The target is protein S100-A10.

Target sequence: MPSQLEHAMETLMFTFHKYAGDKEHLAKEDLRALMDKEFPGFLENQRDPNALDRILRDVEQSRDGRVGFQGFFSLVAGLTIACN

Starting binder sequence: SREELREYYKEKFRKMSKEESRKVKREILRKILEALEKSRNMMSEELYEALKNLLEALIESDSELAREFFIESIADVLAMLEENQ

Computed backbone of the complex, before any changes:
């Protein structure tokens, strides 16, 4: 039986894999879909055509344009801090 | 660079004793949870609940999994915030 922590991670991983698919990472267009669906209006409110590229650079683990699960968590944590 | 800041913060947290690390982890995660509560309307309810549950579980856990996940995640967050100043 998974621990509370393992269960909570699995739940968030389910959201992550909704956009990453069989990949173990989000590519740029996966991140766009995630932001549009889970954070409705956020990218549009930035009024910056480069906003998604800035976000991607903030959370990619390597300079390969890929965002893993841990980076996804860091993204959401950083957004909540920055928007307050 | 972002990568240098990330490694700097990882090393800093890993040098802490387990008890200091646990206290710092709890303090920082509680602040993130507070920020999440203030911004819950910016995201889907399903995502909000998943994040809240994970933050609460990370705060309560003394496991090495919780410690390593926190260190990797907070290093990213701090590097991101510092570079965007």
């Amino acid at each position: 039986m998974p621990s509370q922590l393992e269960h909570a991670m699995e739940t968030l991983m389910f959201t992550f894999h909704k956009y990453a698919g069989d990949k173990e990472h989000l590519a740029k267009e996966d991140l766009r879909a995630l932001m549009d669906k889970e954070f409705p209006g956020f990218l549009e409110n930035q009024r910056d055509p480069n906003a998604l590229d800035r976000i991607l650079r903030d959370v990619e683990q390597s300079r390969d344009g890929r965002v893993g699960f841990q980076g996804f968590f860091s993204l959401v944590a950083g957004l909540t801090i920055a928007c307050n | 660079s972002r990568e240098e800041l990330r490694e700097y913060y990882k090393e800093k947290f890993r040098k802490m004793s387990k008890e200091e690390s646990r206290k710092v982890k709890r303090e920082i995660l509680r602040k993130i949870l507070e920020a999440l509560e203030k911004s819950r309307n910016m995201m889907s309810e399903e995502l909000y609940e998943a994040l809240k549950n994970l933050l609460e579980a990370l705060i309560e856990s003394d496991s090495e999994l919780a410690r390593e996940f926190f260190i990797e995640s907070i290093a990213d967050v701090l590097a991101m915030l510092e570079e965007n100043q």

Every structure and outcome here is a computational prediction about the interface, not a measurement.

## Trial 1: Positions 3 and 66

We begin with E3D+A66G, and predicted affinity decreases. The binder's D3 gains a salt bridge to target R63, while position 66 still only grazes target L5. Glycine tends to destabilize helices, which may outweigh the new bridge. The starting design remains the incumbent, our best so far.

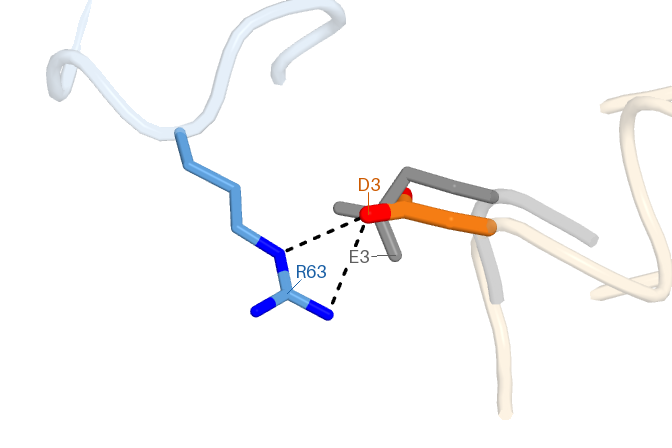
E3D beside target R63, with the old side chain gray, the new one orange and target residues blue. Each close-up shows one of several predicted models, with close polar atoms joined by dashes; some don't hold up in repeat predictions, and the text doesn't count them.

## Trial 2: Positions 7 and 39

With E7K+S39A, predicted binding is essentially unchanged. Position 7 has no lasting contact either way. A39 settles against target T80, but binder N84 loses its hydrogen bond to target D58. We keep neither replacement.

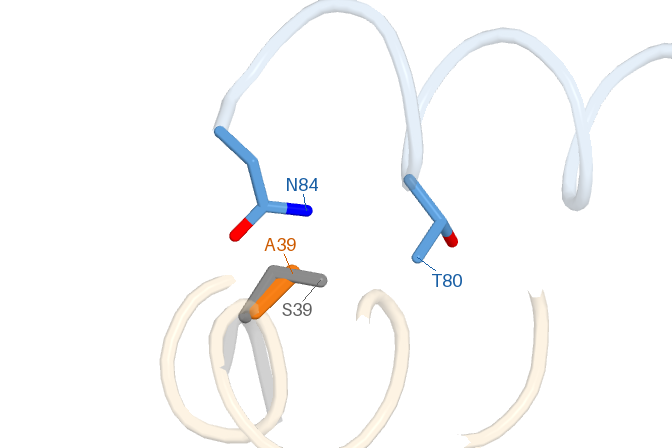
S39A near target T80 and N84.

## Trial 3: Positions 57 and 73

A57N+S73L scores below the incumbent and is dropped. Position 57 still meets target Q4 and L5. Leucine at 73 lies against target F73 and S74, but serine's hydrogen bond to target Q70 disappears, as does a backbone bond to S74. Leucine may be too bulky for this partly polar spot.

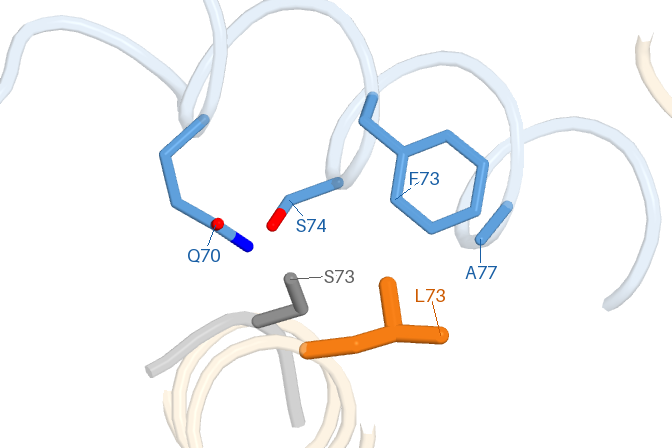
S73L among target Q70, F73, S74 and A77.

## Trial 4: Positions 6 and 69

R6W+F69L brings a large predicted loss, and the incumbent stays. The variant cannot be placed reliably, so we have only the old contacts. Binder R6 merely brushes the target, whereas binder F69 nestles among target M9, F69 and F73. That makes the missing ring the likelier cause.

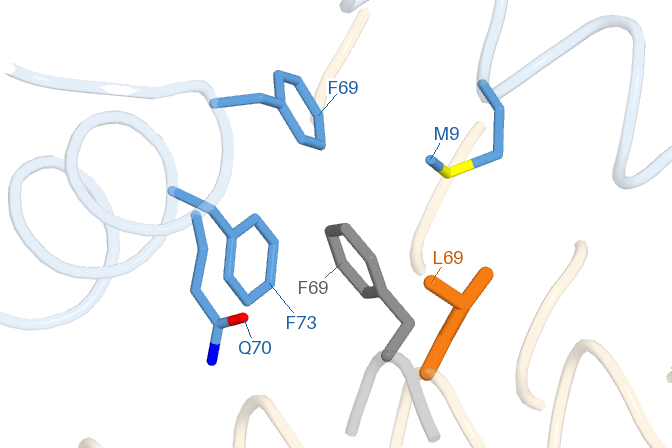
Binder F69L with target M9, F69, Q70 and F73.

## Trial 5: Positions 32 and 61

Next comes I32W+S61F, and predicted binding is reduced. Tryptophan keeps the contact with target I81 and adds target F73 and A77, while F61 hardly reaches target L5. Elsewhere, binder A35, A57 and S73 each lose an interaction, so the added bulk may shift the fit. Both replacements are dropped.

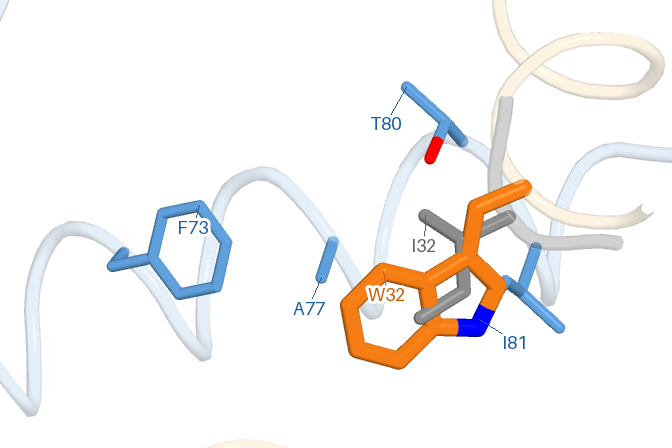
I32W facing target F73, A77, T80 and I81.

## Trial 6: Positions 55 and 77

L55I+V77Y is less likely to bind, by the model. Isoleucine loses leucine's contact with target F73. Tyrosine leaves valine's place against target S74 and only skims target G78 and I81. New polar contacts elsewhere apparently cannot repay the lost packing, and the incumbent stands.

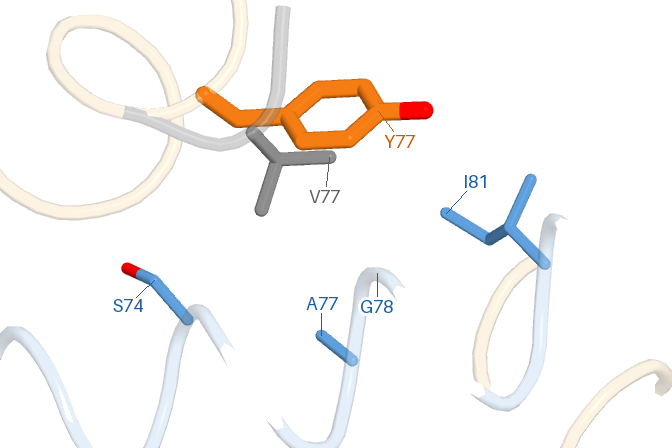
V77Y near target S74, A77, G78 and I81.

## Trial 7: Positions 44 and 50

S44T+A50S gives a predicted gain. In the binder's loop, threonine preserves serine's backbone and side-chain hydrogen bonds to target E38. On helix 3, S50 touches target T11 as well as L12. These modest changes may refine the fit, though we cannot credit either alone. Both enter the new incumbent.

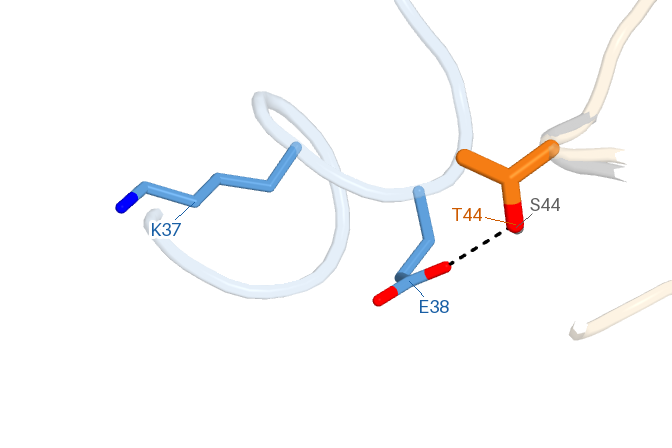
S44T beside target K37 and E38.

## Trial 8: Positions 53 and 69

With N53F+F69H, predicted affinity decreases sharply, and we keep neither. No dependable pose emerges. In the incumbent, N53 scarcely meets target A8, while binder F69 sits among target M9, F69, Q70 and F73. Histidine is probably too polar for that largely oily patch.

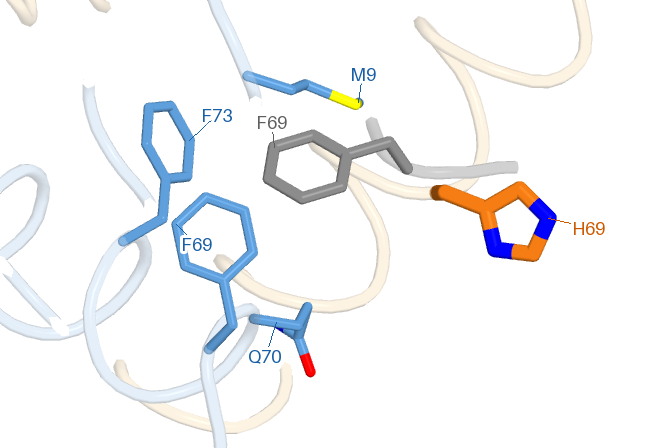
Binder F69H, overlaid on the earlier design's pose, with target M9, F69, Q70 and F73.

## Trial 9: Positions 69 and 81

F69M+L81R scores far below the incumbent and is discarded. Of phenylalanine's partners, methionine retains only target M9, and arginine gives up leucine's contact with target I81. Leucine, histidine and methionine at binder 69 all accompany large losses, suggesting a need for a hydrophobic ring, although none is tested alone.

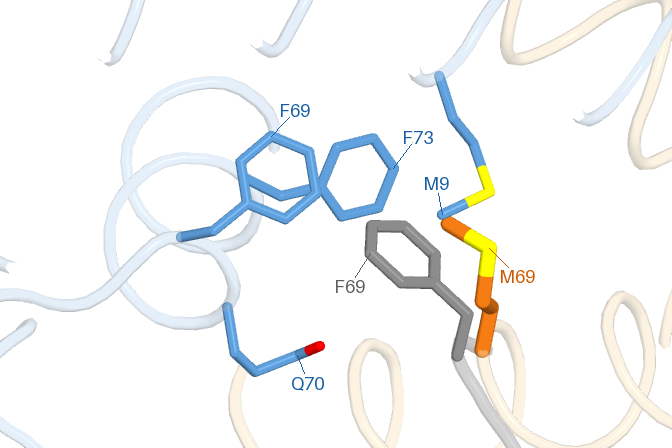
Binder F69M with target M9, F69, Q70 and F73.

## Trial 10: Positions 34 and 51

For E34K+L51F, predicted affinity increases. Position 34 makes no steady contact before or after. F51 keeps target F73 and V76 and trades target L12 for A77, while binder L58 now reaches F73 too. The ring plausibly fills this hydrophobic surface better, though the charge reversal could contribute. We carry both forward.

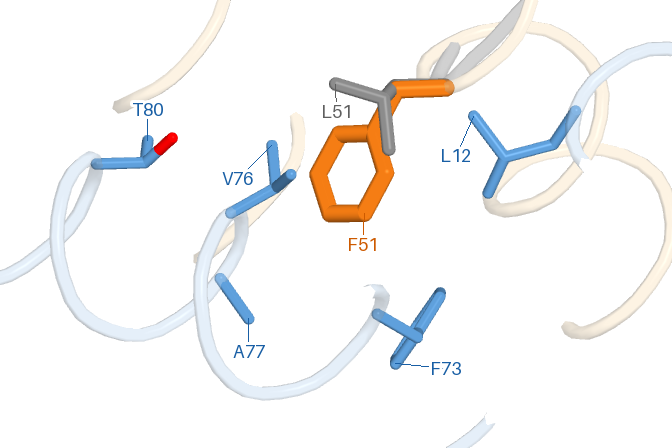
L51F among target L12, F73, V76, A77 and T80.

## Trial 11: Positions 36 and 73

L36A+S73T scores above the incumbent and takes its place. Alanine still touches target T80. Threonine keeps the contact with target F73 and the backbone bond to target S74, and also rests against target Q70. Its extra methyl may fit where leucine seemed too large, but the two replacements' effects are not separated.

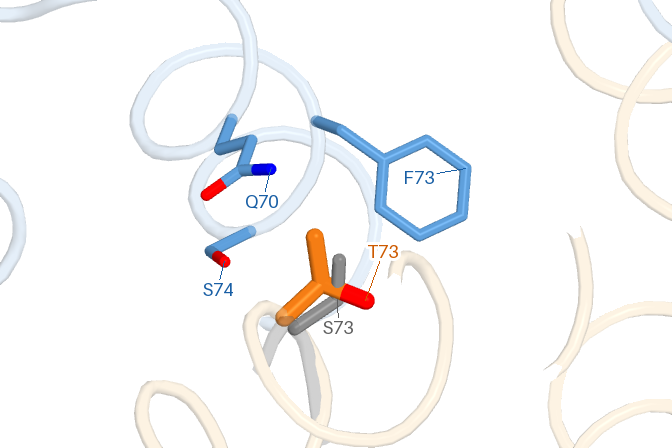
S73T beside target Q70, F73 and S74.

## Trial 12: Positions 66 and 76

A66L+D76N produces a predicted loss, so the incumbent holds. Local contacts don't explain it: L66 gains packing against target L5 and M9, and N76 still hydrogen-bonds to target S74. The cost may lie elsewhere, since binder R2, L55 and L65 each lose an interaction.

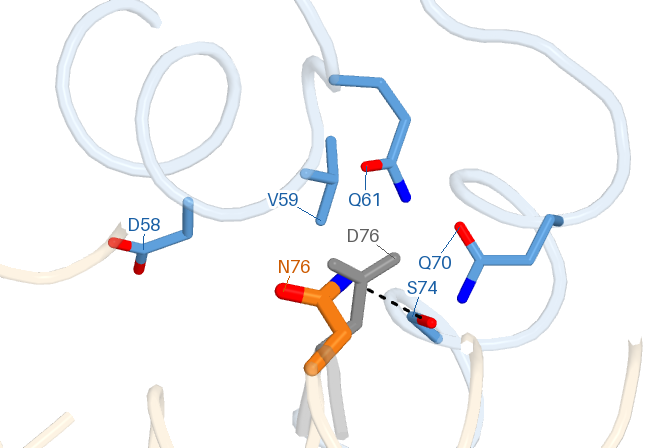
D76N with target D58, V59, Q61, Q70 and S74.

## Trial 13: Positions 54 and 57

With L54N+A57S, predicted binding is greatly reduced. S57 stays against target L5. N54 keeps leucine's neighbors, target A8, M9, L12 and F73, and even hydrogen-bonds to the backbone of A8 and M9. Burying an amide means stripping away its water, which probably costs more than those bonds return. Neither replacement survives.

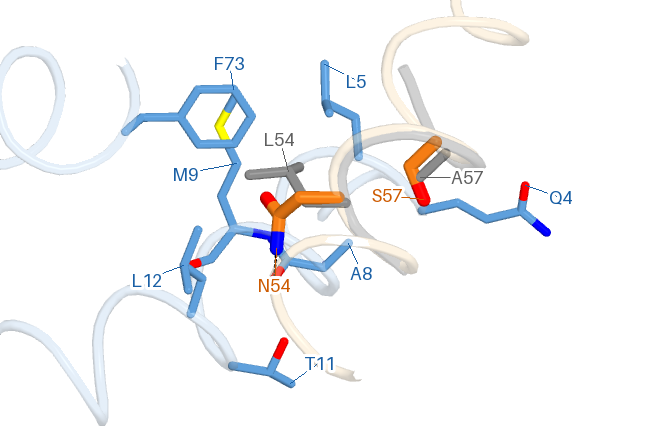
L54N+A57S near target L5, A8, M9, L12 and F73.

## Trial 14: Positions 36 and 47

A36L+L47H is much less likely to bind, by the model, and is set aside. The restored L36 still meets target T80. H47 keeps target F39 and adds target F72, while binder T73 loses its backbone bond to target S74. Since earlier incumbents carried L36, suspicion falls mainly on a polar histidine in hydrophobic surroundings.

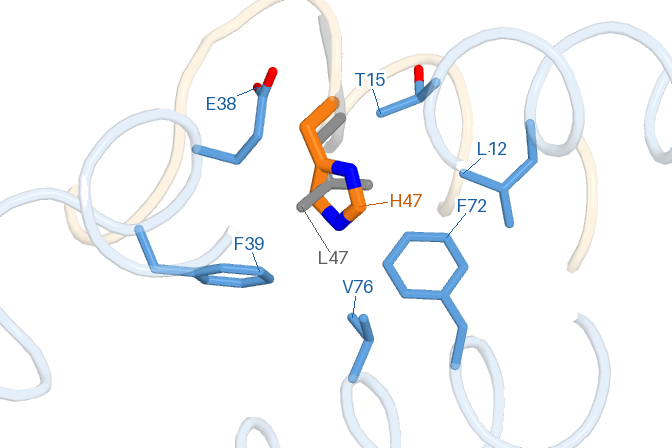
L47H among target L12, E38, F39, F72 and V76.

## Trial 15: Positions 50 and 81

S50F+L81F leaves predicted affinity about level. F50 touches the same target T11 and L12, and F81 spreads from target I81 onto G78 and A82. Both sites seem to tolerate a ring without clear benefit, so the incumbent stays.

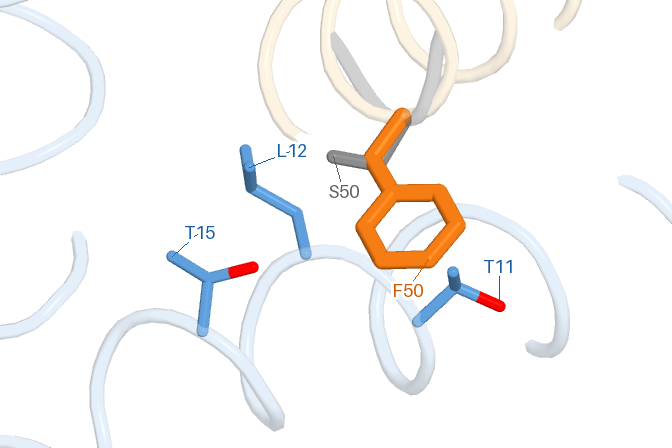
S50F beside target T11, L12 and T15.

## Trial 16: Positions 36 and 51

With A36H+F51A, predicted affinity decreases. H36 only grazes target V76 and T80. A51 loses the ring's close contact with target F73, V76 and A77, probably leaving a gap that leucine or phenylalanine would fill. We drop the pair.

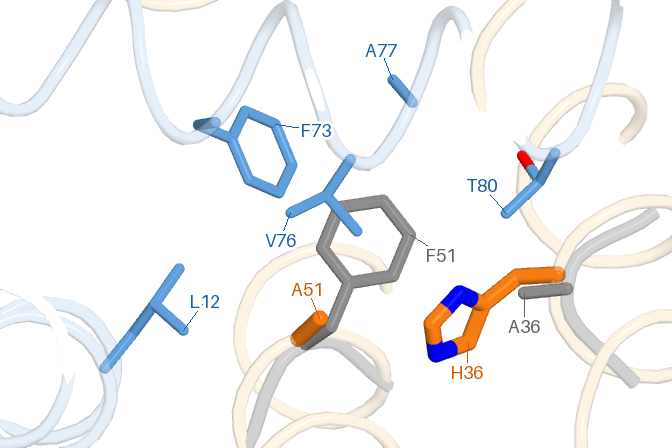
F51A+A36H with target L12, F73, V76, A77 and T80.

## Trial 17: Positions 35 and 44

A35L+T44S scores about the same as the incumbent and is not adopted. L35 exchanges target T80 for I81 and N84, retaining its backbone bond to the latter. S44 holds target E38 just as threonine does, suggesting that either hydroxyl side chain serves.

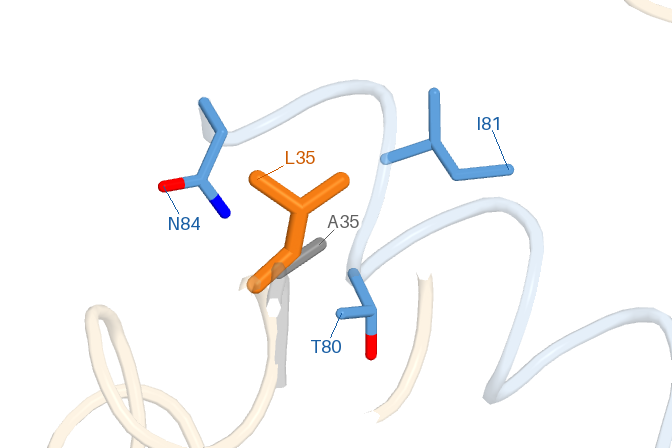
A35L near target T80, I81 and N84.

## The final design

The overall best carries E34K+L36A+S44T+A50S+L51F+S73T, and its predicted binding is greatly improved over the start, with a confidently modelled interface.

Final binder sequence: SREELREYYKEKFRKMSKEESRKVKREILRKILKAAEKSRNMMTEELYESFKNLLEALIESDSELAREFFIETIADVLAMLEENQ

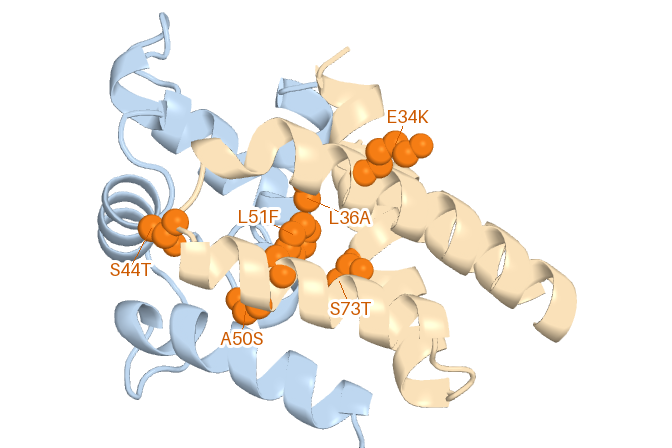
The final complex, with the target pale blue, the binder pale orange and side chains that differ from the start as orange spheres.

## What this target wants

The predictions favor a hydrophobic face built around target F73 and extending to target L5, M9, L12, F39 and V76. On the binder, that means phenylalanine at 69, leucines at 47, 54 and 55, and a large hydrophobe, preferably phenylalanine, at 51. Binder I32, M42, L58, L65, V77 and L81 extend that face.

Around it, they favor threonine or serine at binder 44 to hydrogen-bond with target E38, and a compact threonine at 73 beside target Q70. The final model also retains salt bridges from binder R2 to target D58 and from binder E46 to target K18, plus a hydrogen bond from binder D76 to target S74.

Because the replacements come in pairs, these preferences are inferences. With that caution, the predictions argue against polar side chains at binder 47, 54 and 69, against shrinking 51, and against extra bulk at 32, 77 or, beyond threonine, 73. They favor matching each site's size and polarity over simply adding contacts.